# Edits to a nanobody against a mycobacterial monooxygenase

The target is the antibiotic biosynthesis monooxygenase of Mycobacterium paragordonae.

Target sequence: MAVIVILELQFKPESVAAGRELMGRTLEVTRAFDGNLQTDVWVDEDDEAHWLIYEVWESIEADEAYRRFRAGEGKVTELPPLLAEPPNKKRYSTADV

Starting nanobody, numbered sequentially along the chain: EVQLLESGGGLVQAGDSLRLSCAASGRTSSILKMGWFRQAPGKEREFVAAIIRSVSITYYADSVKGRFTISRDNAKNTVYLQMNSLKPEDTAIYYCAALVRSGGSWREGRGIPDYWGQGTQVTVSS

Predicted structure:
Amino acid sequence: MAVIVILELQFKPESVAAGRELMGRTLEVTRAFDGNLQTDVWVDEDDEAHWLIYEVWESIEADEAYRRFRAGEGKVTELPPLLAEPPNKKRYSTADV
Amino acid sequence: EVQLLESGGGLVQAGDSLRLSCAASGRTSSILKMGWFRQAPGKEREFVAAIIRSVSITYYADSVKGRFTISRDNAKNTVYLQMNSLKPEDTAIYYCAALVRSGGSWREGRGIPDYWGQGTQVTVSS
């Protein structure tokens, strides 16, 4: 069963350019990771430093494998210094409506 | 567009080793993942191995784990499949494959590569 993950990032204003470069490299890995169906970046039209990362994974198992990678050897240590606050992550399932 | 060219196939005896190469050309900067599938006579094409272009993450089919190793040379836009301890059941046409956008799990059979090579024959005699 496919799952949706929304990752909310708030960059420091001075760090937006660095954040864009870092996330470009980071999300290439996300898109290539086994079981990723879609990964999009949405930028708040009123705040260029406020991003939502929209991810679709083919199963809970695929999402959890990716999170284990990012918690371990794939940890993006360059990201926290660029953020004004910790990332907010939420997982959703689809509804037939 | 991306083009994939396989090489290194041949006839070997059980227990031998072979190394396959797949060179990518065209818009290679768009490639996210490359890998290998194989198709034995009378069977469906099956996943063998894959490697993500930008990091050293690899995936293997259970039937080849421990015997086959996938690797890459990004400067040459080439991936390699080192096949050790070959068995007659490894006989197949081996196809190089590439992903340029999200496509699900190749290993679980839910994802379809965006590009395929023409294939190279590997024959393992007993």
């Amino acid at each position: 069963m496919a799952v949706i993950v929304i990752l909310e990032l708030q960059f420091k204003p001075e760090s937006v350019a660095a954040g864009r470069e870092l996330m470009g490299r980071t999300l290439e890995v996300t898109r290539a990771f086994d079981g990723n169906l879609q990964t999009d970046v949405w930028v708040d039209e009123d705040d260029e430093a406020h991003w939502l990362i929209y991810e679709v994974w083919e199963s809970i198992e695929a999402d959890e494998a990716y999170r284990r990678f990012r918690a371990g050897e794939g940890k993006v240590t360059e990201l926290p210094p660029l953020l004004a606050e910790p990332p907010n992550k939420k997982r959703y399932s689809t509804a037939d409506v | 567009e991306v083009q994939l060219l396989e090489s290194g196939g041949g006839l070997v005896q059980a227990g031998d080793s072979l190394r396959l190469s797949c060179a990518a050309s065209g818009r290679t900067s768009s490639i996210l993942k490359m890998g290998w599938f194989r198709q034995a006579p009378g069977k469906e094409r099956e996943f063998v191995a894959a490697i993500i272009r930008s990091v050293s993450i690899t995936y293997y089919a259970d039937s080849v784990k421990g015997r086959f190793t996938i690797s890459r040379d990004n400067a040459k836009n080439t991936v390699y499949l080192q096949m050790n301890s070959l068995k007659p059941e490894d006989t197949a046409i081996y196809y190089c494959a590439a992903l340029v956008r999200s496509g699900g799990s190749w290993r679980e059979g839910r994802g379809i590569p965006d590009y395929w090579g023409q294939g190279t024959q590997v024959t393992v005699s007993s």

All structures and binding effects described here are computed, and none has been measured.

## 1. Ile57Tyr and Leu99Gln

With Ile57Tyr in CDR2 and Leu99Gln in CDR3, the binder ranks higher than the starting design. Tyr57 keeps the isoleucine's packing against target Phe33 and Phe69 and also reaches target Glu73. Gln99, like the leucine, only grazes target Arg31 and Ala32. The ring's longer reach across an aromatic patch is a plausible source of the gain, although neither edit is tested alone. This variant becomes the template, the design on which further edits are made.

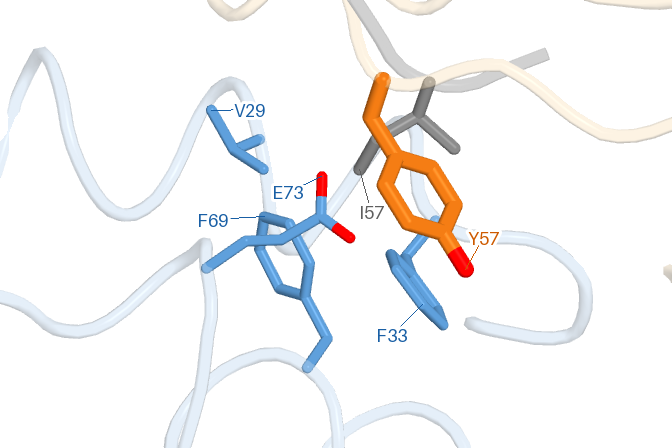
Ile57Tyr, with the old side chain in gray, the new one in orange, and target Val29, Phe33, Phe69 and Glu73 in blue. Only one of the repeated predictions is pictured each time, with dashes for its possible hydrogen bonds; the text follows the consensus of the predictions, so the two can differ.

## 2. Leu32Ile and Tyr57Phe

Leu32Ile in CDR1 and Tyr57Phe leave the ranking about level, and the template is unchanged. Binder Ile32 still lies against target Arg31 and Ala32 and adds Glu28 on the same helix. Phe57 meets target Phe33, Phe69 and Glu73 just as the tyrosine does. Unless the edits offset each other, the ring at position 57 seems to matter more than its hydroxyl.

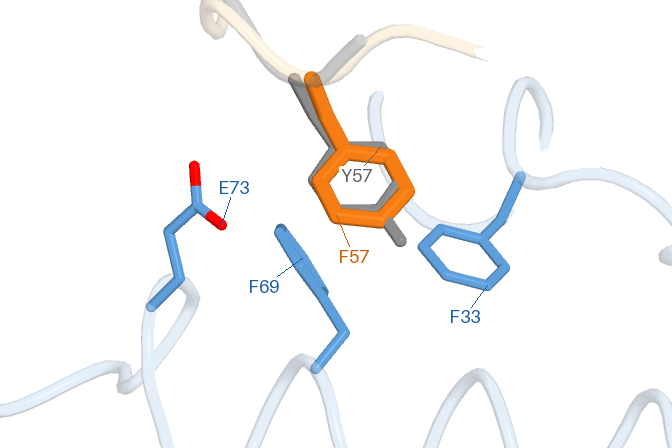
Tyr57Phe beside target Phe33, Phe69 and Glu73.

## 3. Tyr57Ile and Gly104His

The predicted effect of Tyr57Ile with Gly104His is negative. In CDR3, His104 packs against target Leu37 and hydrogen-bonds to Glu58, residues that the glycine only brushes. However, Ile57 falls short of target Glu73, and the backbone of binder Trp106 loses its hydrogen bond to target Asp34. The histidine's new contacts apparently do not make up for these losses.

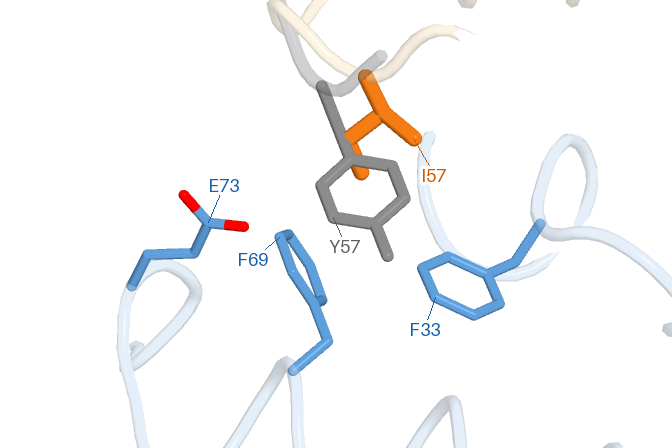
Tyr57Ile with target Phe33, Phe69 and Glu73.

## 4. Tyr57Leu and Ser105Asn

Combining Tyr57Leu with Ser105Asn gives a variant that ranks far worse. It cannot be placed reliably on the target, so its contacts are unknown. In the template, Ser105 of CDR3 hydrogen-bonds to target Asp34 through its side chain and to Glu58 through its backbone. The larger asparagine may not fit there, and leucine removes the ring facing the target's phenylalanines. Either edit could be responsible.

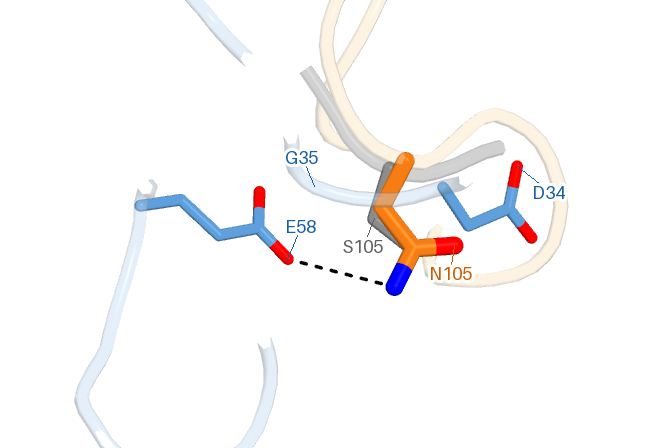
Ser105Asn near target Asp34, Gly35 and Glu58.

## 5. Ile52Ser and Tyr57Ile

Ile52Ser and Tyr57Ile, both in CDR2, are predicted to destabilize the complex severely, and no dependable binding geometry emerges. The template's Ile52 rests on target Val29, Ala32 and Phe33, a nonpolar surface that a small, polar serine would cover poorly. Ile57 is compatible with a defined complex in the starting design and in variant 3, so suspicion falls mainly on the serine or on the combination.

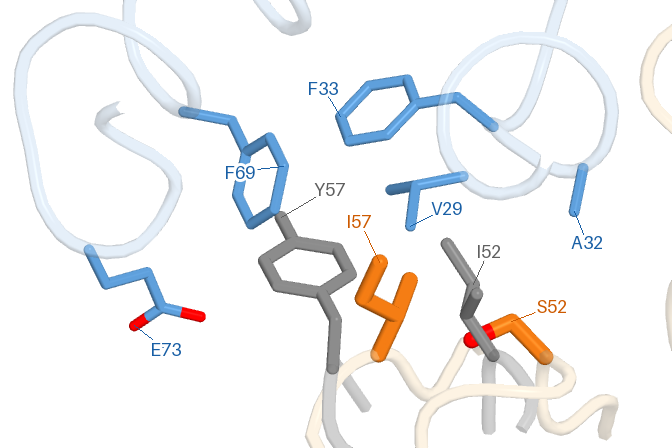
Tyr57Ile and Ile52Ser with target Val29, Ala32, Phe33, Phe69 and Glu73.

## 6. Gly103Ala and Arg110His

The CDR3 pair Gly103Ala and Arg110His ranks lower than the template. Ala103 preserves the glycine's backbone hydrogen bond to the backbone of target Asn36. His110 still packs against target Glu58, but a hydrogen bond replaces the arginine's salt bridge. Histidine is mostly uncharged at neutral pH, so weaker attraction to the glutamate is a reasonable explanation, though the alanine may also restrict the loop.

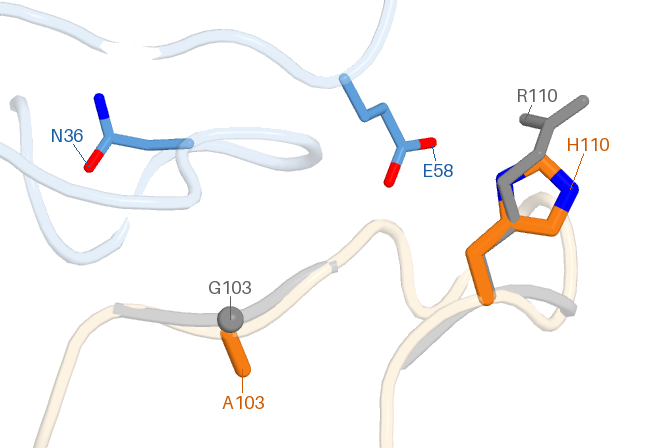
Gly103Ala and Arg110His beside target Asn36 and Glu58.

## 7. Val55Tyr and Glu108Tyr

Val55Tyr in CDR2 and Glu108Tyr in CDR3 have a strongly negative predicted effect. In the template, Val55 sits against target Val29, while Glu108 makes only glancing contact with target Asp34 and Glu58. A tyrosine may be too bulky for the space next to the target helix, but the variant's placement is too uncertain to show which edit causes the trouble.

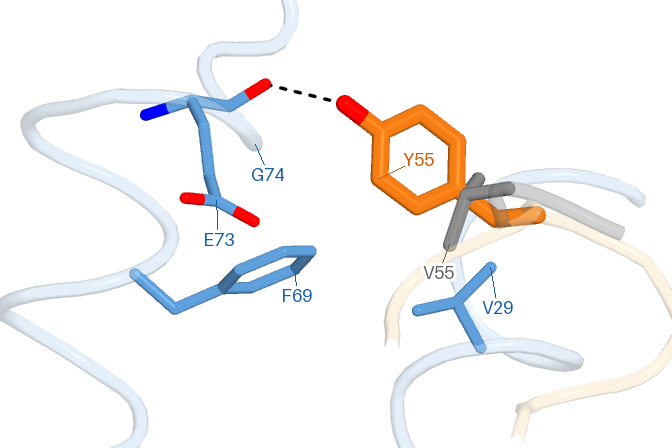
Val55Tyr with target Val29, Phe69, Glu73 and Gly74.

## 8. Tyr59Arg and Ser102Thr

A variant carrying Tyr59Arg in CDR2 and Ser102Thr in CDR3 ranks far lower. Arg59 forms a salt bridge with target Asp34 in place of the tyrosine's hydrogen bond. Ser102 hydrogen-bonds to target Asn36 and touches Leu37, whereas Thr102 leans on target Arg31 and bonds to the Leu37 backbone. Binder Arg107 also loses its backbone bond to Asp34. Since binder Lys33 already pairs with that aspartate, another cation may disturb the arrangement more than it helps, although the threonine's share is unresolved.

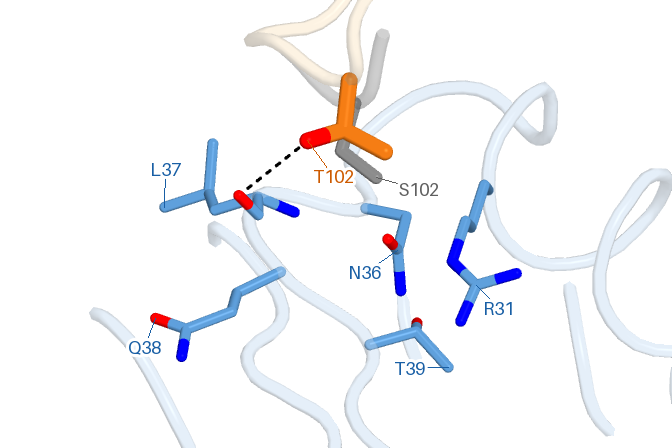
Ser102Thr among target Arg31, Asn36, Leu37, Gln38 and Thr39.

## 9. Tyr57Ile and Arg107Tyr

Tyr57Ile together with Arg107Tyr in CDR3 is predicted to destabilize the complex. Binder residue 107 hydrogen-bonds to target Asp34 through its backbone, and the tyrosine preserves this. Ile57 again keeps target Phe33 and Phe69 but gives up Glu73. The result fits a preference for a ring at position 57, without excluding a cost from Tyr107.

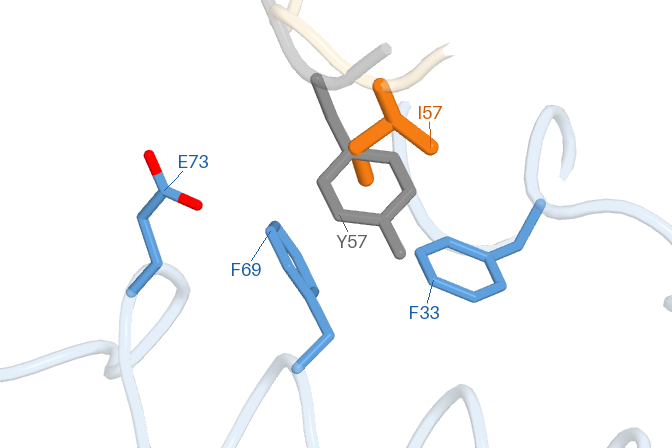
Tyr57Ile alongside target Phe33, Phe69 and Glu73.

## 10. Val55Ile and Arg107Leu

The predicted effect of Val55Ile with Arg107Leu is positive, and both edits enter the template. Ile55 retains the valine's contact with target Val29 and extends to Phe69, which binder Tyr57 also touches. Leu107 keeps the backbone hydrogen bond to target Asp34, so a positive charge appears dispensable there. Fuller coverage of the nonpolar patch by isoleucine's extra carbon may explain the gain, but the edits are not tested separately.

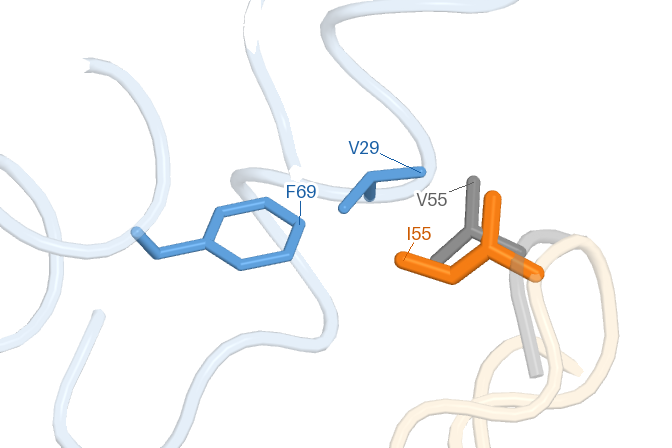
Val55Ile next to target Val29 and Phe69.

## 11. Leu32Tyr and Gln99Thr

Leu32Tyr and Gln99Thr rank far worse than the new template and yield no trustworthy model of the complex. In the template, Leu32 lies against target Arg31 and Ala32, and Gln99 now hydrogen-bonds to the backbone of that arginine. Threonine is probably too short to make this bond, and tyrosine may crowd the helix. Neither possibility can be checked without a settled structure.

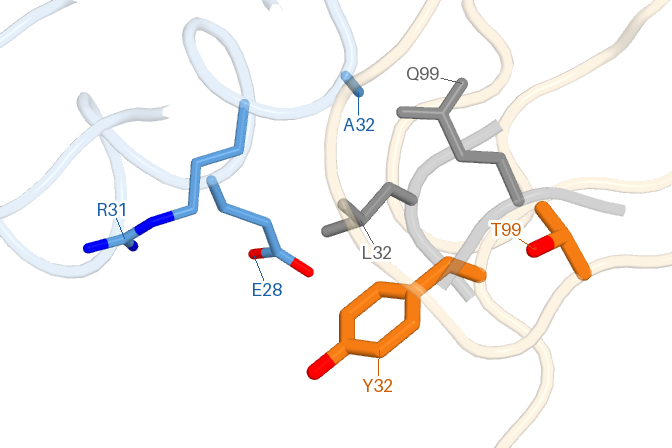
Leu32Tyr and Gln99Thr with target Glu28, Arg31 and Ala32.

## 12. Ser102Asn and Glu108Gln

Ser102Asn and Glu108Gln are predicted to stabilize the complex, and both are carried forward. The contacts do not readily explain this. Asn102 gives up the serine's interactions with target Asn36 and Leu37 and finds no lasting partner, while the backbone bond to Asn36 passes from binder Gly103 to Gly104. Gln108, like the glutamate, only skims target Asp34 and Glu58. Removing a negative charge near these acidic residues may relieve repulsion, which acts without close contact.

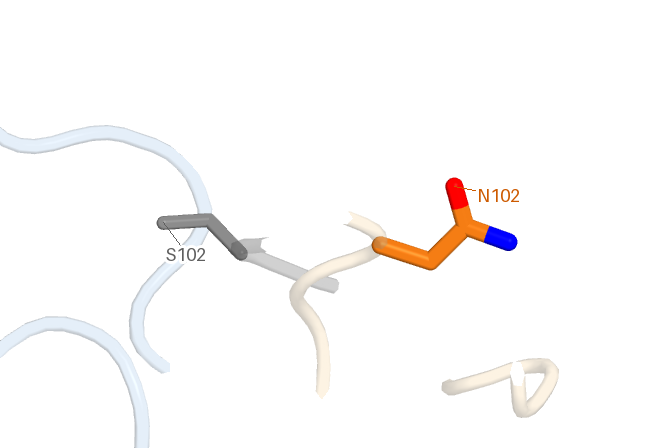
Ser102Asn, with the old binder laid onto the new pose and no target residue near enough to draw.

## 13. Ile55Leu and Leu107Phe

With Ile55Leu and Leu107Phe, the binder ranks far lower. The edited sites offer little explanation: Leu55 still meets target Val29 and Phe69, and Phe107 keeps the backbone bond to target Asp34. Elsewhere, binder Leu32 loses its packing against target Arg31 and Ala32, while binder Asn102 comes to rest on the arginine. Altered branching at position 55 or added bulk at 107 may change how the loops sit on the helix.

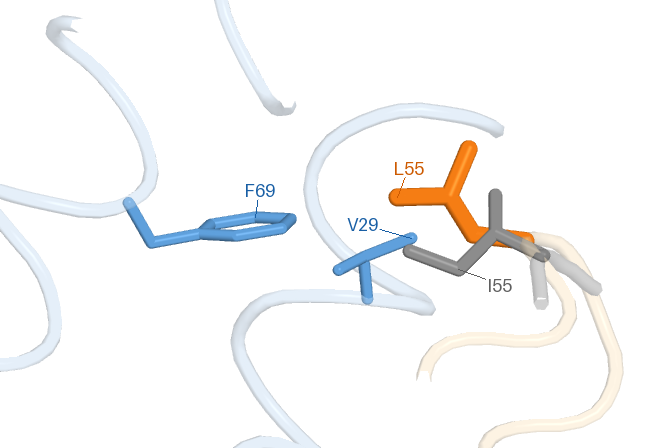
Ile55Leu next to target Val29 and Phe69.

## 14. Tyr57Trp and Ser105Arg

Tyr57Trp with Ser105Arg is predicted to destabilize the complex greatly. Trp57 keeps the tyrosine's partners. Arg105 abandons the serine's bonds to target Asp34 and Glu58, bonds instead to Asn36 and the Leu37 backbone, and approaches the like charge of target Arg31. The binder shifts, and its Lys33 loses the salt bridge to target Asp34 as its Arg101 gains one to target Glu28. The long arginine probably cannot occupy the serine's site, though tryptophan may contribute to the displacement.

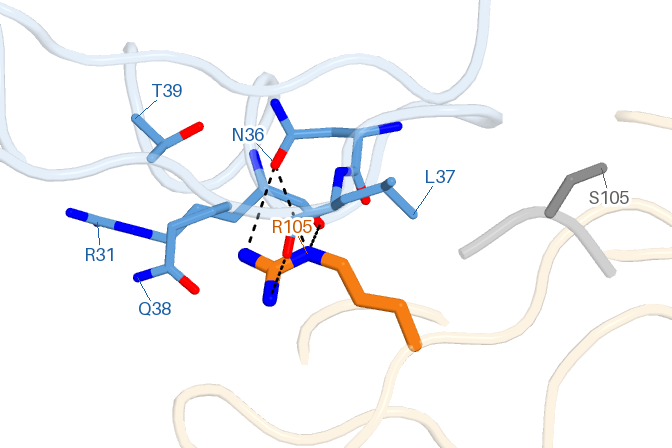
Ser105Arg with target Arg31, Asn36, Leu37, Gln38 and Thr39, the old binder laid onto the new pose.

## 15. Ile52Val and Gln108His

The variant with Ile52Val and Gln108His ranks far worse. Val52 keeps target Ala32 but no longer reaches Phe33, while His108 stays as peripheral to target Asp34 and Glu58 as the glutamine. New contacts elsewhere, including binder Asn102 against target Gln38, do not compensate. Taken with variant 5, this suggests that position 52 needs the full length of isoleucine, although a second edit is present in each case.

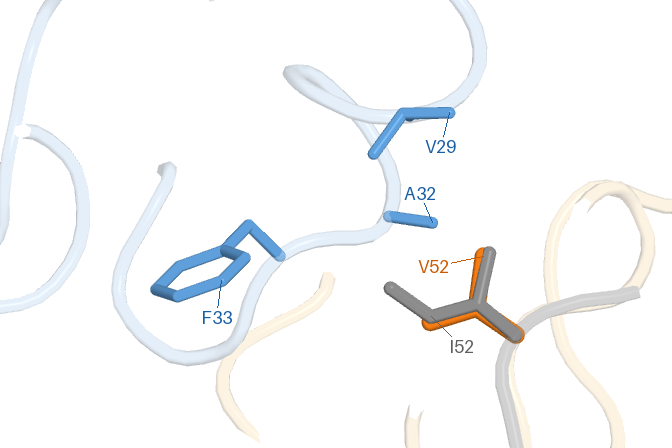
Ile52Val beside target Val29, Ala32 and Phe33.

## 16. Trp106His and Gln108Lys

For Trp106His and Gln108Lys, the predicted effect is large and negative. His106 lies against target Leu37 and lacks the tryptophan's backbone bond to Asp34, and Lys108 has no persistent contact. The binder moves, and its Lys33 and Ser105 also lose their bonds to Asp34, while its Arg101 pairs with target Glu28. Because Trp106 bonds through its backbone, its side chain may serve to support the shape of CDR3. The lysine's role cannot be separated.

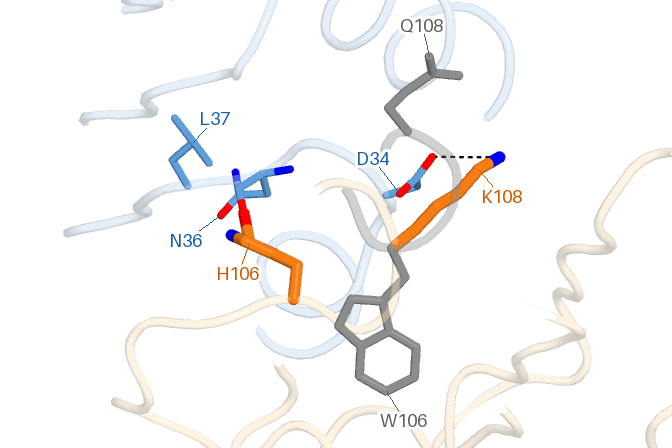
Trp106His and Gln108Lys with target Asp34, Asn36 and Leu37, the old binder superimposed on the new pose.

## 17. Gly103Thr and Trp106Gln

Gly103Thr and Trp106Gln rank much lower than the template. Neither new residue holds on to the target, whereas Gly103 lightly touches target Asn36 and Leu37 and Trp106 bonds to Asp34. The binder is displaced again: its Leu32 leaves the helix and its Lys33 loses the salt bridge. The pairing of binder Arg101 with target Glu28 returns without rescuing the complex. Losing either the flexible glycine or the large tryptophan could reshape the loop.

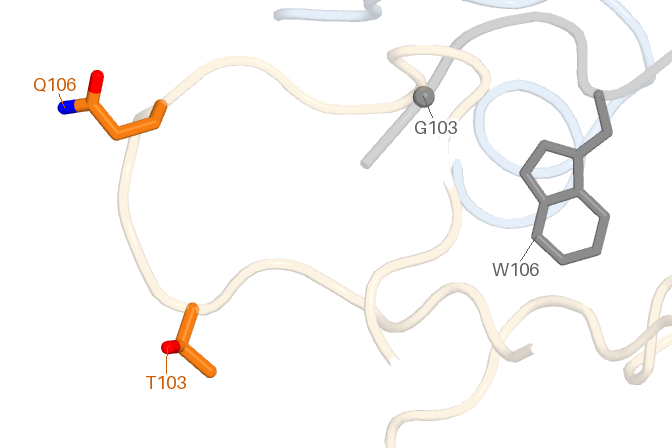
Trp106Gln and Gly103Thr, with the old binder laid onto the new pose and no target residue within drawing range.

## 18. Lys33Leu and Ser105His

Lys33Leu in CDR1 and Ser105His are predicted to destabilize the complex sharply, leaving the binder's position undetermined. In the template, Lys33 forms a salt bridge with target Asp34 and hydrogen-bonds to the backbone of target Ala32. A leucine side chain can do neither, and histidine is unlikely to reproduce the serine's close bond to the same aspartate. Both edits plausibly damage one polar network.

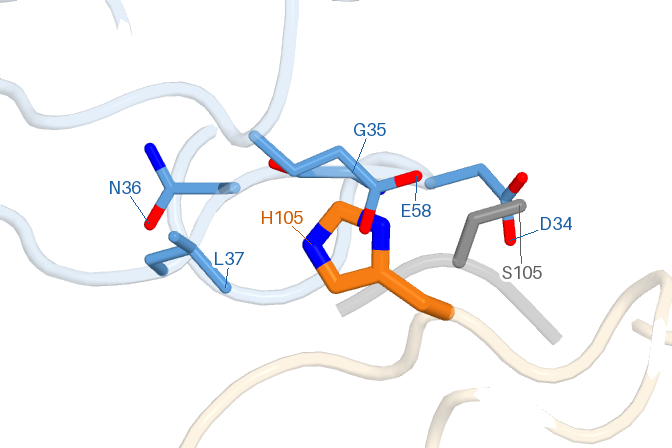
Ser105His with target Asp34, Gly35, Asn36, Leu37 and Glu58, the variant laid onto the template's pose.

## 19. Leu32Met and Leu107Glu

The pair Leu32Met and Leu107Glu ranks worse. Binder Met32 keeps target Arg31 and Ala32 but loses Glu28, which the leucine touches in this template. Glu107 retains the backbone bond to target Asp34 while placing a negative charge beside it. Binder Lys33 and Gln99 also lose their hydrogen bonds to the target helix backbone. Charge repulsion and a poorer fit on the helix could both contribute.

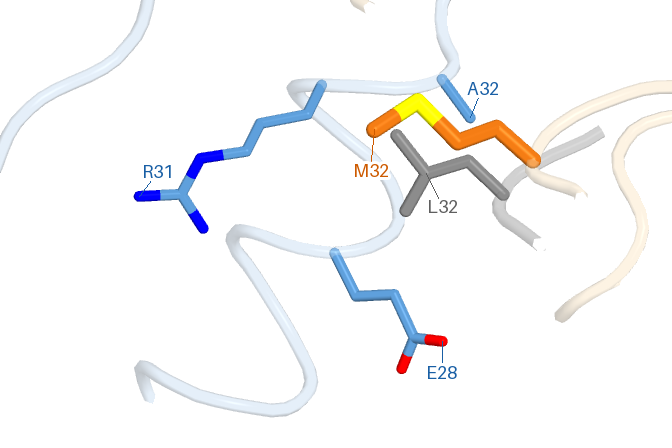
Leu32Met with target Glu28, Arg31 and Ala32.

## The final design and what the target favors

Variant 12 is the best design overall. It carries Val55Ile, Ile57Tyr, Leu99Gln, Ser102Asn, Arg107Leu and Glu108Gln, ranks far higher than the starting nanobody, and has a confidently predicted interface.

Final sequence: EVQLLESGGGLVQAGDSLRLSCAASGRTSSILKMGWFRQAPGKEREFVAAIIRSISYTYYADSVKGRFTISRDNAKNTVYLQMNSLKPEDTAIYYCAAQVRNGGSWLQGRGIPDYWGQGTQVTVSS

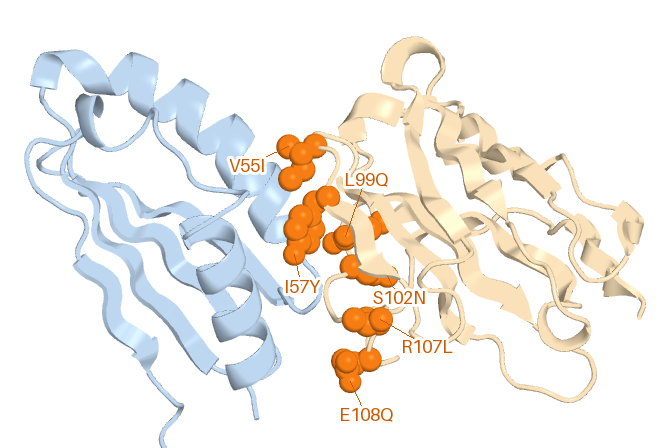
The whole final complex, with the target in pale blue, the binder in pale orange, and side chains that differ from the start as orange spheres.

The predictions favor close nonpolar packing over target Val29, Ala32, Phe33 and Phe69, supplied by isoleucines at binder positions 52 and 55 and by tyrosine, or probably phenylalanine, at 57. Along the target helix, binder Leu32 provides aliphatic packing and Gln99 reaches the backbone of target Arg31.

They also favor an intact polar network around target Asp34, built from binder Lys33, Tyr59, the small Ser105, and the backbones of Trp106 and Leu107. Beside it, binder Gly104 bonds to the backbone of target Asn36, and binder Arg110 pairs with target Glu58. Uncharged leucine and glutamine at binder positions 107 and 108 suit this acidic neighborhood.

Because the edits come in pairs, preferences at single positions remain inferences. With that caveat, the predictions disfavor shortening binder Ile52, enlarging Ser105, replacing Lys33, Trp106 or Arg110, putting aromatic rings at 32, 55 or 107, and adding an acid next to target Asp34. New contacts gained at the expense of the network around that aspartate consistently accompany a lower rank.